Scientist: The target is a type VII toxin-antitoxin system MntA family adenylyltransferase antitoxin from Desulfallas sp. Bu1-1.

Target sequence: MARTAHTPGLINIEPFIPALLKYFANNNDITAAYLYGSYGTGAQTPLSDVDLGILLTQGVKRTLIKQMEIESDIAGICRNDDINVLILNDGPVLLQFKVISTGRLLYERDPHTVNNFQEIFYPRSIF

Starting minibinder: STEPGVQAALASLRLWYRTGDLPIRDVTDAMKKVLLYLKGQDRAAVKDFKRRIKEVIRESKAWNAAQALRNQ

Computed backbone of the complex, before any changes:
Amino acid sequence: MARTAHTPGLINIEPFIPALLKYFANNNDITAAYLYGSYGTGAQTPLSDVDLGILLTQGVKRTLIKQMEIESDIAGICRNDDINVLILNDGPVLLQFKVISTGRLLYERDPHTVNNFQEIFYPRSIF
Amino acid sequence: STEPGVQAALASLRLWYRTGDLPIRDVTDAMKKVLLYLKGQDRAAVKDFKRRIKEVIRESKAWNAAQALRNQ
């Protein structure tokens, strides 16, 4: 049975959350951040990646480079490259809904922005 | 990965970061094409390419910071 040089391990994200919140607060391109996927639900295993959903501020150019820069910064803070960043502004609707309905909201710069984003999926007539 | 597309995309990203000489659209399109190709082949290859992208970003930011100090 082949072994990798670096066995995957369970990432303990909780000690890094204060540093992540400081990063989000200091990066005006980011208006909200969600922890989702298995780490968002507590179902993580040693093979799980940490999935973060990022809502960019209006007017920020939404490029793959911007996504990878944010991912690189977060991986540095968490000291782990098993980090995935999803830019929520342009993502598939079903994935956006999964993030907001099952994820953990870590950071919001402006409650109105988060409310407006979530209303795309919960229209006023959903009663 | 030693595939020419991977190396070309990483080189173009490095060049853009350090000089700005390439249009950002050309760099991101090259990276997207590689990601789409690898996604159809091997998930481990996608993770490896993303790791290499992050390395280029970190190295290029450090290089730019060092250059800014030398020019002051």

All structures and binding outcomes here are computed, not measured.

What does W16Y do to the binder?

Colleague: It is predicted to bind more tightly. Both rings, on helix 1, rest against target I65, and binder V27 now reaches I65 too. The smaller tyrosine may let its neighbours close around that hydrophobic side chain. W16Y enters the parent sequence.

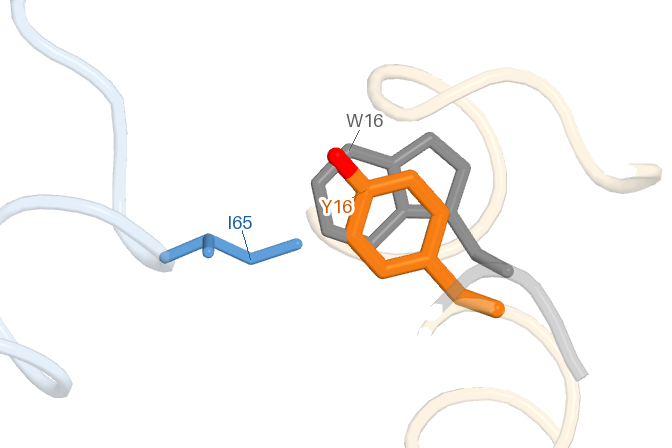
W16Y beside target I65, with the old side chain gray, the new one orange and target residues blue. The close-ups each come from a single predicted structure, whose polar contacts are dashed; only those that persist from model to model count as bonds in the text.

Scientist: And K32M, in helix 2?

Colleague: It is predicted to be neutral, so the parent sequence stays. The lysine lies against target L64, whereas methionine only grazes it, so the added hydrophobicity probably buries little.

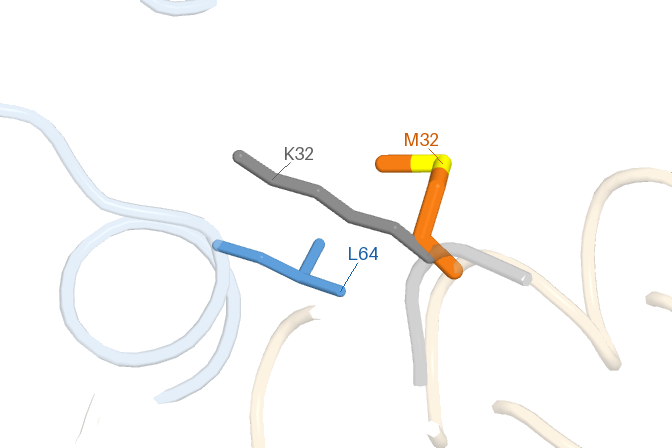
K32M beside target L64.

Scientist: What about V27P/K32Q/K54L?

Colleague: The modelled interface deteriorates sharply. Binder P27 and Q32 still meet target I65 and L64, respectively, but binder I24 loses I65. On helix 3, leucine 54 keeps contact with target M68, E71 and S72, yet forfeits lysine's salt bridge to E71 and hydrogen bonds to S72 and D81. Proline may also strain helix 2, though this round cannot separate the effects.

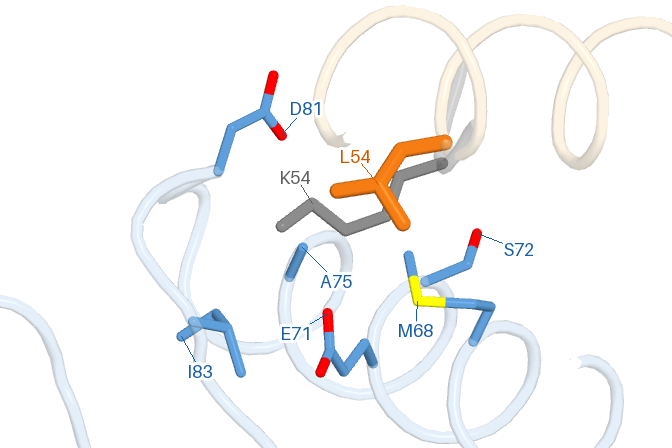
K54L among target M68, E71, S72 and D81.

Scientist: How does L13D/K47R fare?

Colleague: It is expected to hurt badly, and the binder can no longer be placed reliably. In the parent sequence, L13 covers target I65, while K47 pairs with target D49 and D82. Arginine keeps the positive charge, so aspartate beside a hydrophobic residue is the likelier culprit.

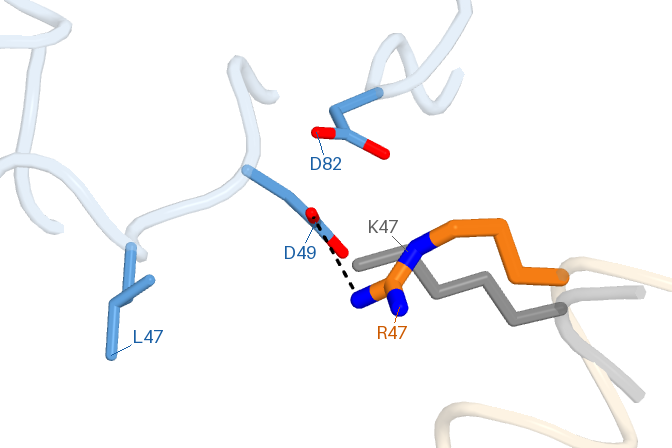
K47R near target L47, D49 and D82.

Scientist: What happens with K54S alone?

Colleague: It is predicted to be strongly deleterious, with no dependable bound arrangement. Serine is presumably too short to lie along target M68 and S72, and it has no charge to offer target E71. This single mutation shows how much the predicted interface relies on binder K54.

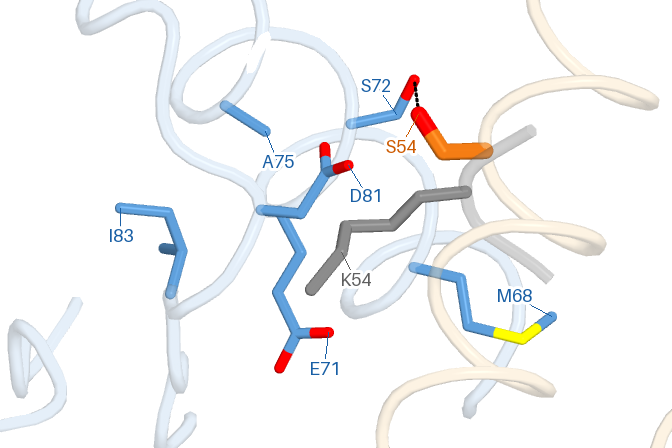
K54S among target M68, E71, S72 and D81.

Scientist: And A30G/W63R?

Colleague: The modelled interface improves, and both mutations join the parent sequence. Neither position, on helices 2 and 3 respectively, touches the target consistently before or after. Binder K61 gains a contact with target E69, but the contacts do not explain how the mutations help.

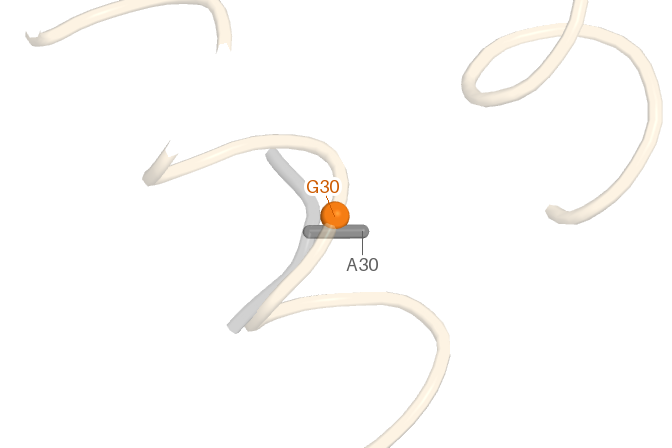
A30G, with no target residue close enough to draw.

Scientist: What comes of T28K/K50D/K61R?

Colleague: It is computed to be highly unfavorable, leaving the binder's placement uncertain. Binder T28 sits against target L64 and I65, an awkward setting for a charge. Binder K50 touches target M68, pairs with E71 and hydrogen-bonds to N84, so aspartate there could be repelled by E71. Arginine at binder position 61 could in principle keep the salt bridge to target D73.

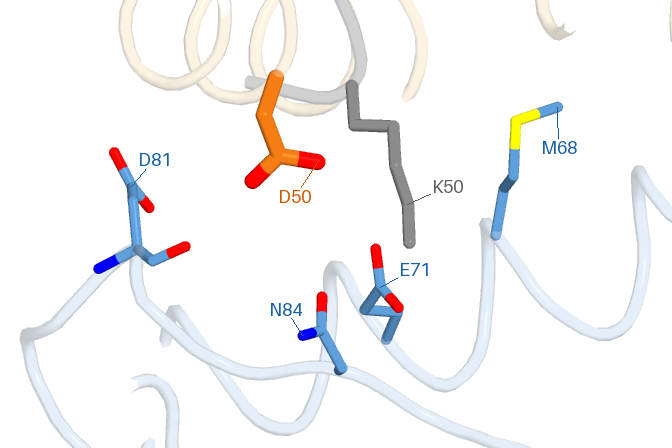
K50D near target M68, E71, D81 and N84.

Scientist: And L13K/I24K/K50E?

Colleague: This variant is predicted to bind far more weakly, and no trustworthy complex emerges. Binder L13 and I24 both cover target I65, with I24 also touching T63. The lysines would bring charge into that cluster, while glutamate 50 would face target E71. Any of these could contribute.

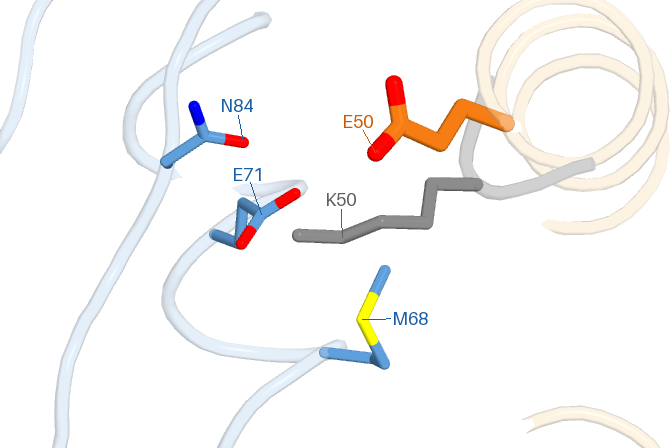
K50E laid onto the earlier design's pose, near target M68, E71 and N84.

Scientist: How about K32Q/I57L?

Colleague: The modelled interface deteriorates greatly. On helix 3, leucine 57 keeps isoleucine's contacts with target M68 and E69 and adds S72. Glutamine 32 only brushes target L64, which binder L35 now meets. However, binder I24 loses target T63, binder K50 its hydrogen bond to N84, and binder K61 its contact with E69. Leucine's different branching may disturb how the helix sits.

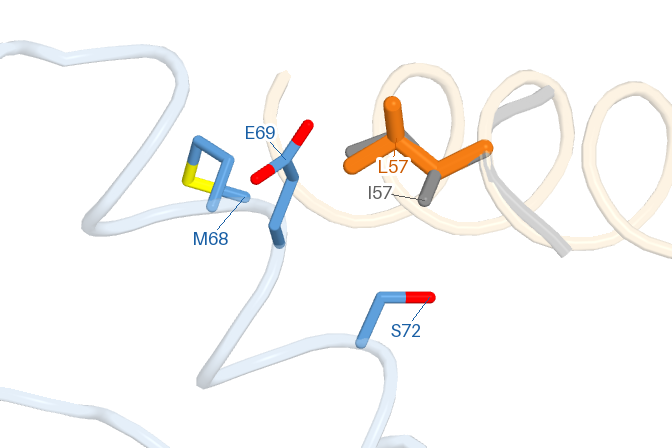
I57L beside target M68, E69 and S72.

Scientist: What does K32L/V34R/D48E do?

Colleague: It is predicted to be beneficial, and all three enter the parent sequence. Leucine 32 only skims target L64 and I65, and binder positions 34 and 48 have no stable target contact before or after, but the binder shifts. Its Y16 and I24 leave target I65, while its D29 meets target T63 and hydrogen-bonds to the L64 backbone. Binder R25 also comes near the like-charged target K61. The new seating may explain the gain, though no single mutation can be credited.

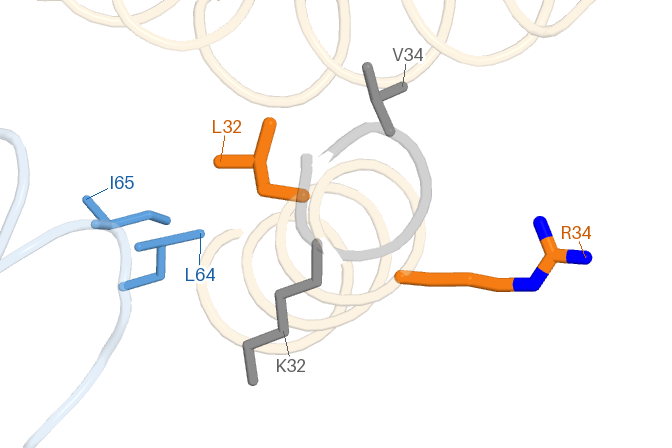
K32L and V34R, with target L64 and I65.

Scientist: And L36A/K50Q on that background?

Colleague: It is expected to hurt severely. Binder L36 rests on target L64, a contact alanine loses, and glutamine 50 hardly reaches target M68, which the lysine lies against. The binder shifts again, returning Y16, I24 and V27 to target I65 and losing D29's new contacts. Both replacements probably remove support for the parent's seating.

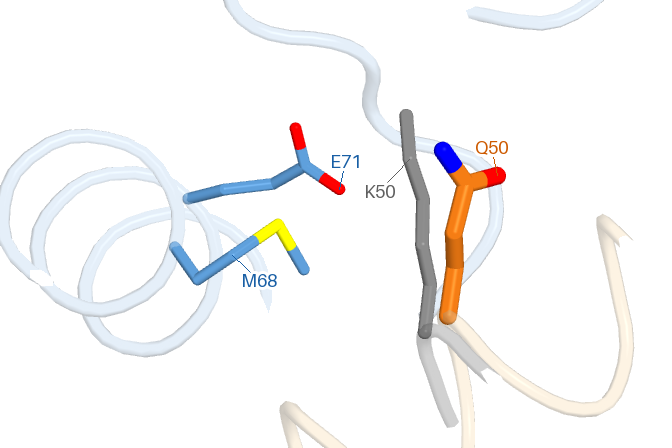
K50Q near target M68 and E71.

Scientist: What about R25K?

Colleague: The change is predicted to be neutral and is not kept. On helix 2, arginine sits near the positive target K61, whereas lysine contacts target I65. That looks more comfortable, but brings no clear computed gain.

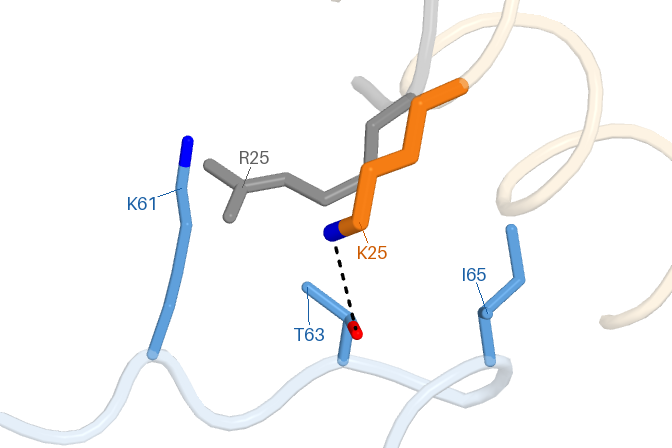
R25K near target K61, T63 and I65.

Scientist: How does D29W/L36I/K50E turn out?

Colleague: It is computed to be very unfavorable. Tryptophan still touches target T63 and L64, but loses aspartate's hydrogen bonds to the backbone of L64 and I65. Isoleucine 36 scarcely meets L64, and binder K33 loses it. Glutamate 50 keeps target M68 but brings negative charge toward an acidic surface, and binder K47 loses its salt bridge to target D82. The damage may be shared.

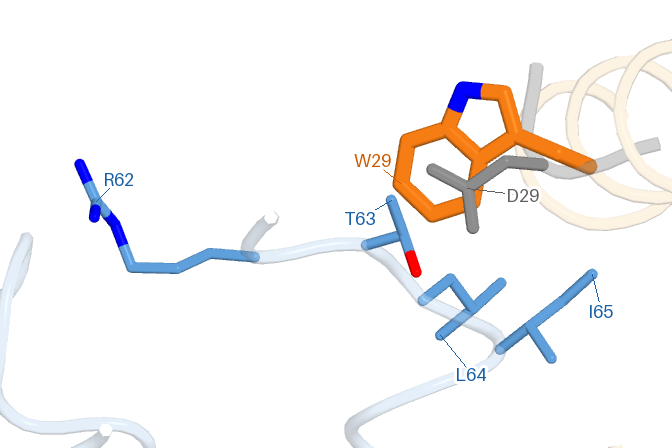
D29W beside target R62, T63, L64 and I65.

Scientist: And Y17Q/T28S/L36M?

Colleague: It is predicted to bind much more weakly, with no reliable placement. In the parent sequence, Y17 lies against target E69 and hydrogen-bonds to it, T28 touches target I65, and L36 touches target L64. Losing a ring, a methyl group and a branched shape together plausibly loosens the fit.

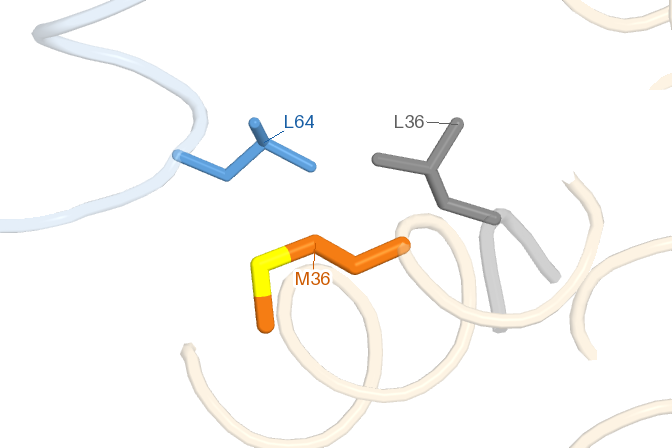
L36M laid onto the earlier design's pose, beside target L64.

Scientist: What does I57L do by itself?

Colleague: It is predicted to be strongly deleterious. Leucine again keeps target M68 and E69 and adds S72, and binder R25 moves away from target K61. These contacts do not explain the loss, but the position appears to need isoleucine's shape, which could also account for the K32Q/I57L round.

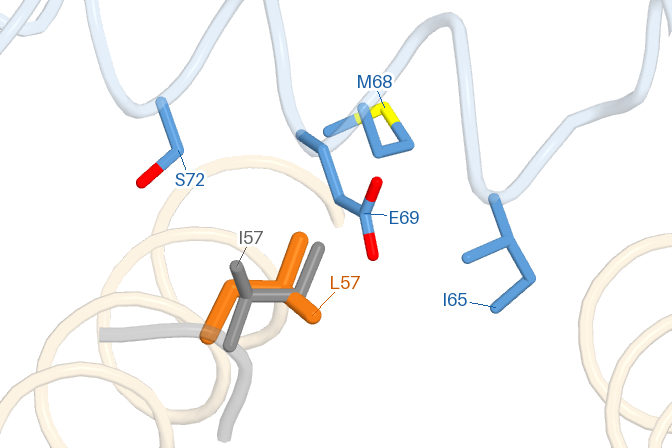
I57L among target I65, M68, E69 and S72.

Scientist: And D26Q, in helix 2?

Colleague: The modelled interface deteriorates markedly. Aspartate only grazes target K61, yet with glutamine that contact goes and the binder shifts. Its Y16 and I24 return to target I65, while its Y17 no longer rests on target E69, nor its D29 on T63. The negative charge may help orient the helix.

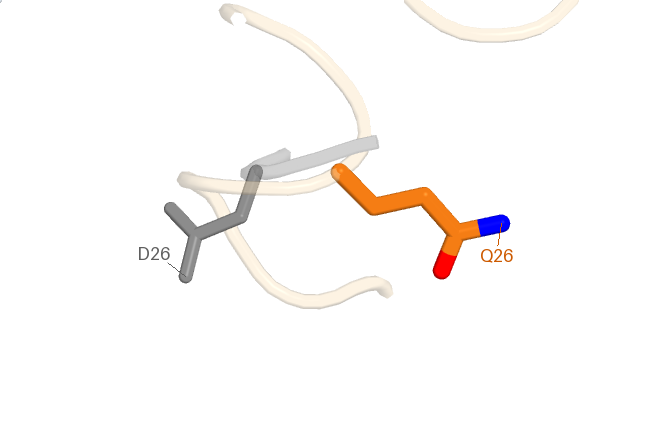
D26Q with the old binder laid onto the new pose and no target residue close enough to draw.

Scientist: What about D26E?

Colleague: It is predicted to be neutral, so D26 stays. Glutamate forms a salt bridge with target K61, and binder R25 no longer sits near that lysine. Together with D26Q, this suggests that keeping the charge matters more than forming a close pair.

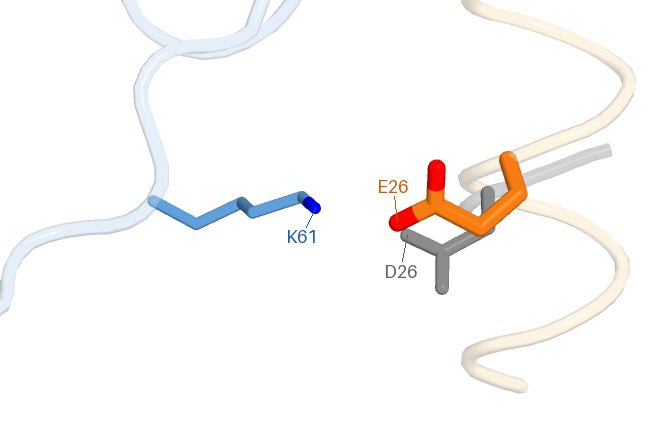
D26E beside target K61.

Scientist: And L13I/D29M/I57K?

Colleague: It is expected to hurt greatly, and the bound arrangement becomes uncertain. Methionine cannot reproduce binder D29's hydrogen bonds to the target backbone. Lysine replaces the sensitive isoleucine over target M68 and E69, and L13I alters the branching against target I65. Their separate effects are unknown.

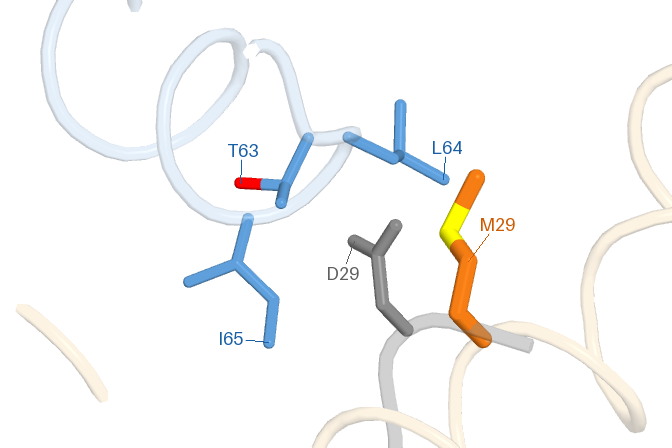
D29M laid onto the earlier design's pose, near target T63, L64 and I65.

Scientist: Which design is best overall?

Colleague: The one carrying W16Y/A30G/K32L/V34R/D48E/W63R. It is predicted to bind far more tightly than the start, with a confidently modelled interface.

Final sequence: STEPGVQAALASLRLYYRTGDLPIRDVTDGMLKRLLYLKGQDRAAVKEFKRRIKEVIRESKARNAAQALRNQ

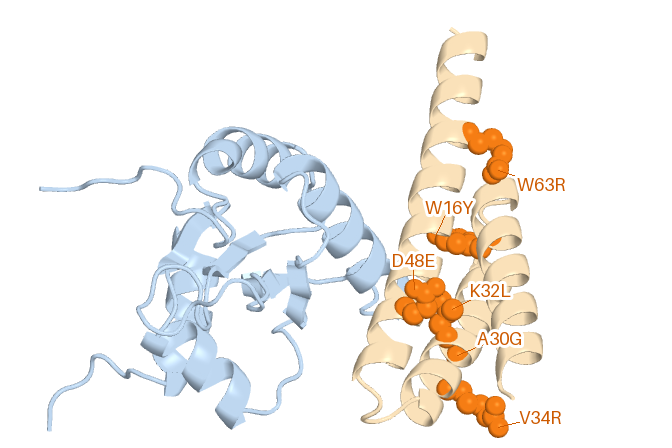
The final complex, with the target pale blue, the binder pale orange and side chains that differ from the start as orange spheres.

Scientist: So what does this target want from a binder?

Colleague: The predictions favor close nonpolar cover for its hydrophobic residues: binder L13 and T28 on target I65, binder L36 and the stem of K33 on L64, and binder I53 and I57 on M68. They favor specific polar partners alongside, with binder D29 hydrogen-bonding to the backbone of target L64 and I65, and binder Y17 to target E69.

Helix 3 is best kept positive. Its K47, K54, R58 and K61 pair with target D82, E71, D81 and D73, respectively, while its K50 lies against M68. Binder position 26, near target K61, favors either acidic residue.

The clearest things to avoid, each predicted from a single mutation, are cutting binder K54 to serine, swapping I57 for leucine and neutralizing D26 with glutamine. Charges at binder position 13, acids at 50 and replacements of D29 or L36 also look unfavorable, though that evidence comes only from combined mutations.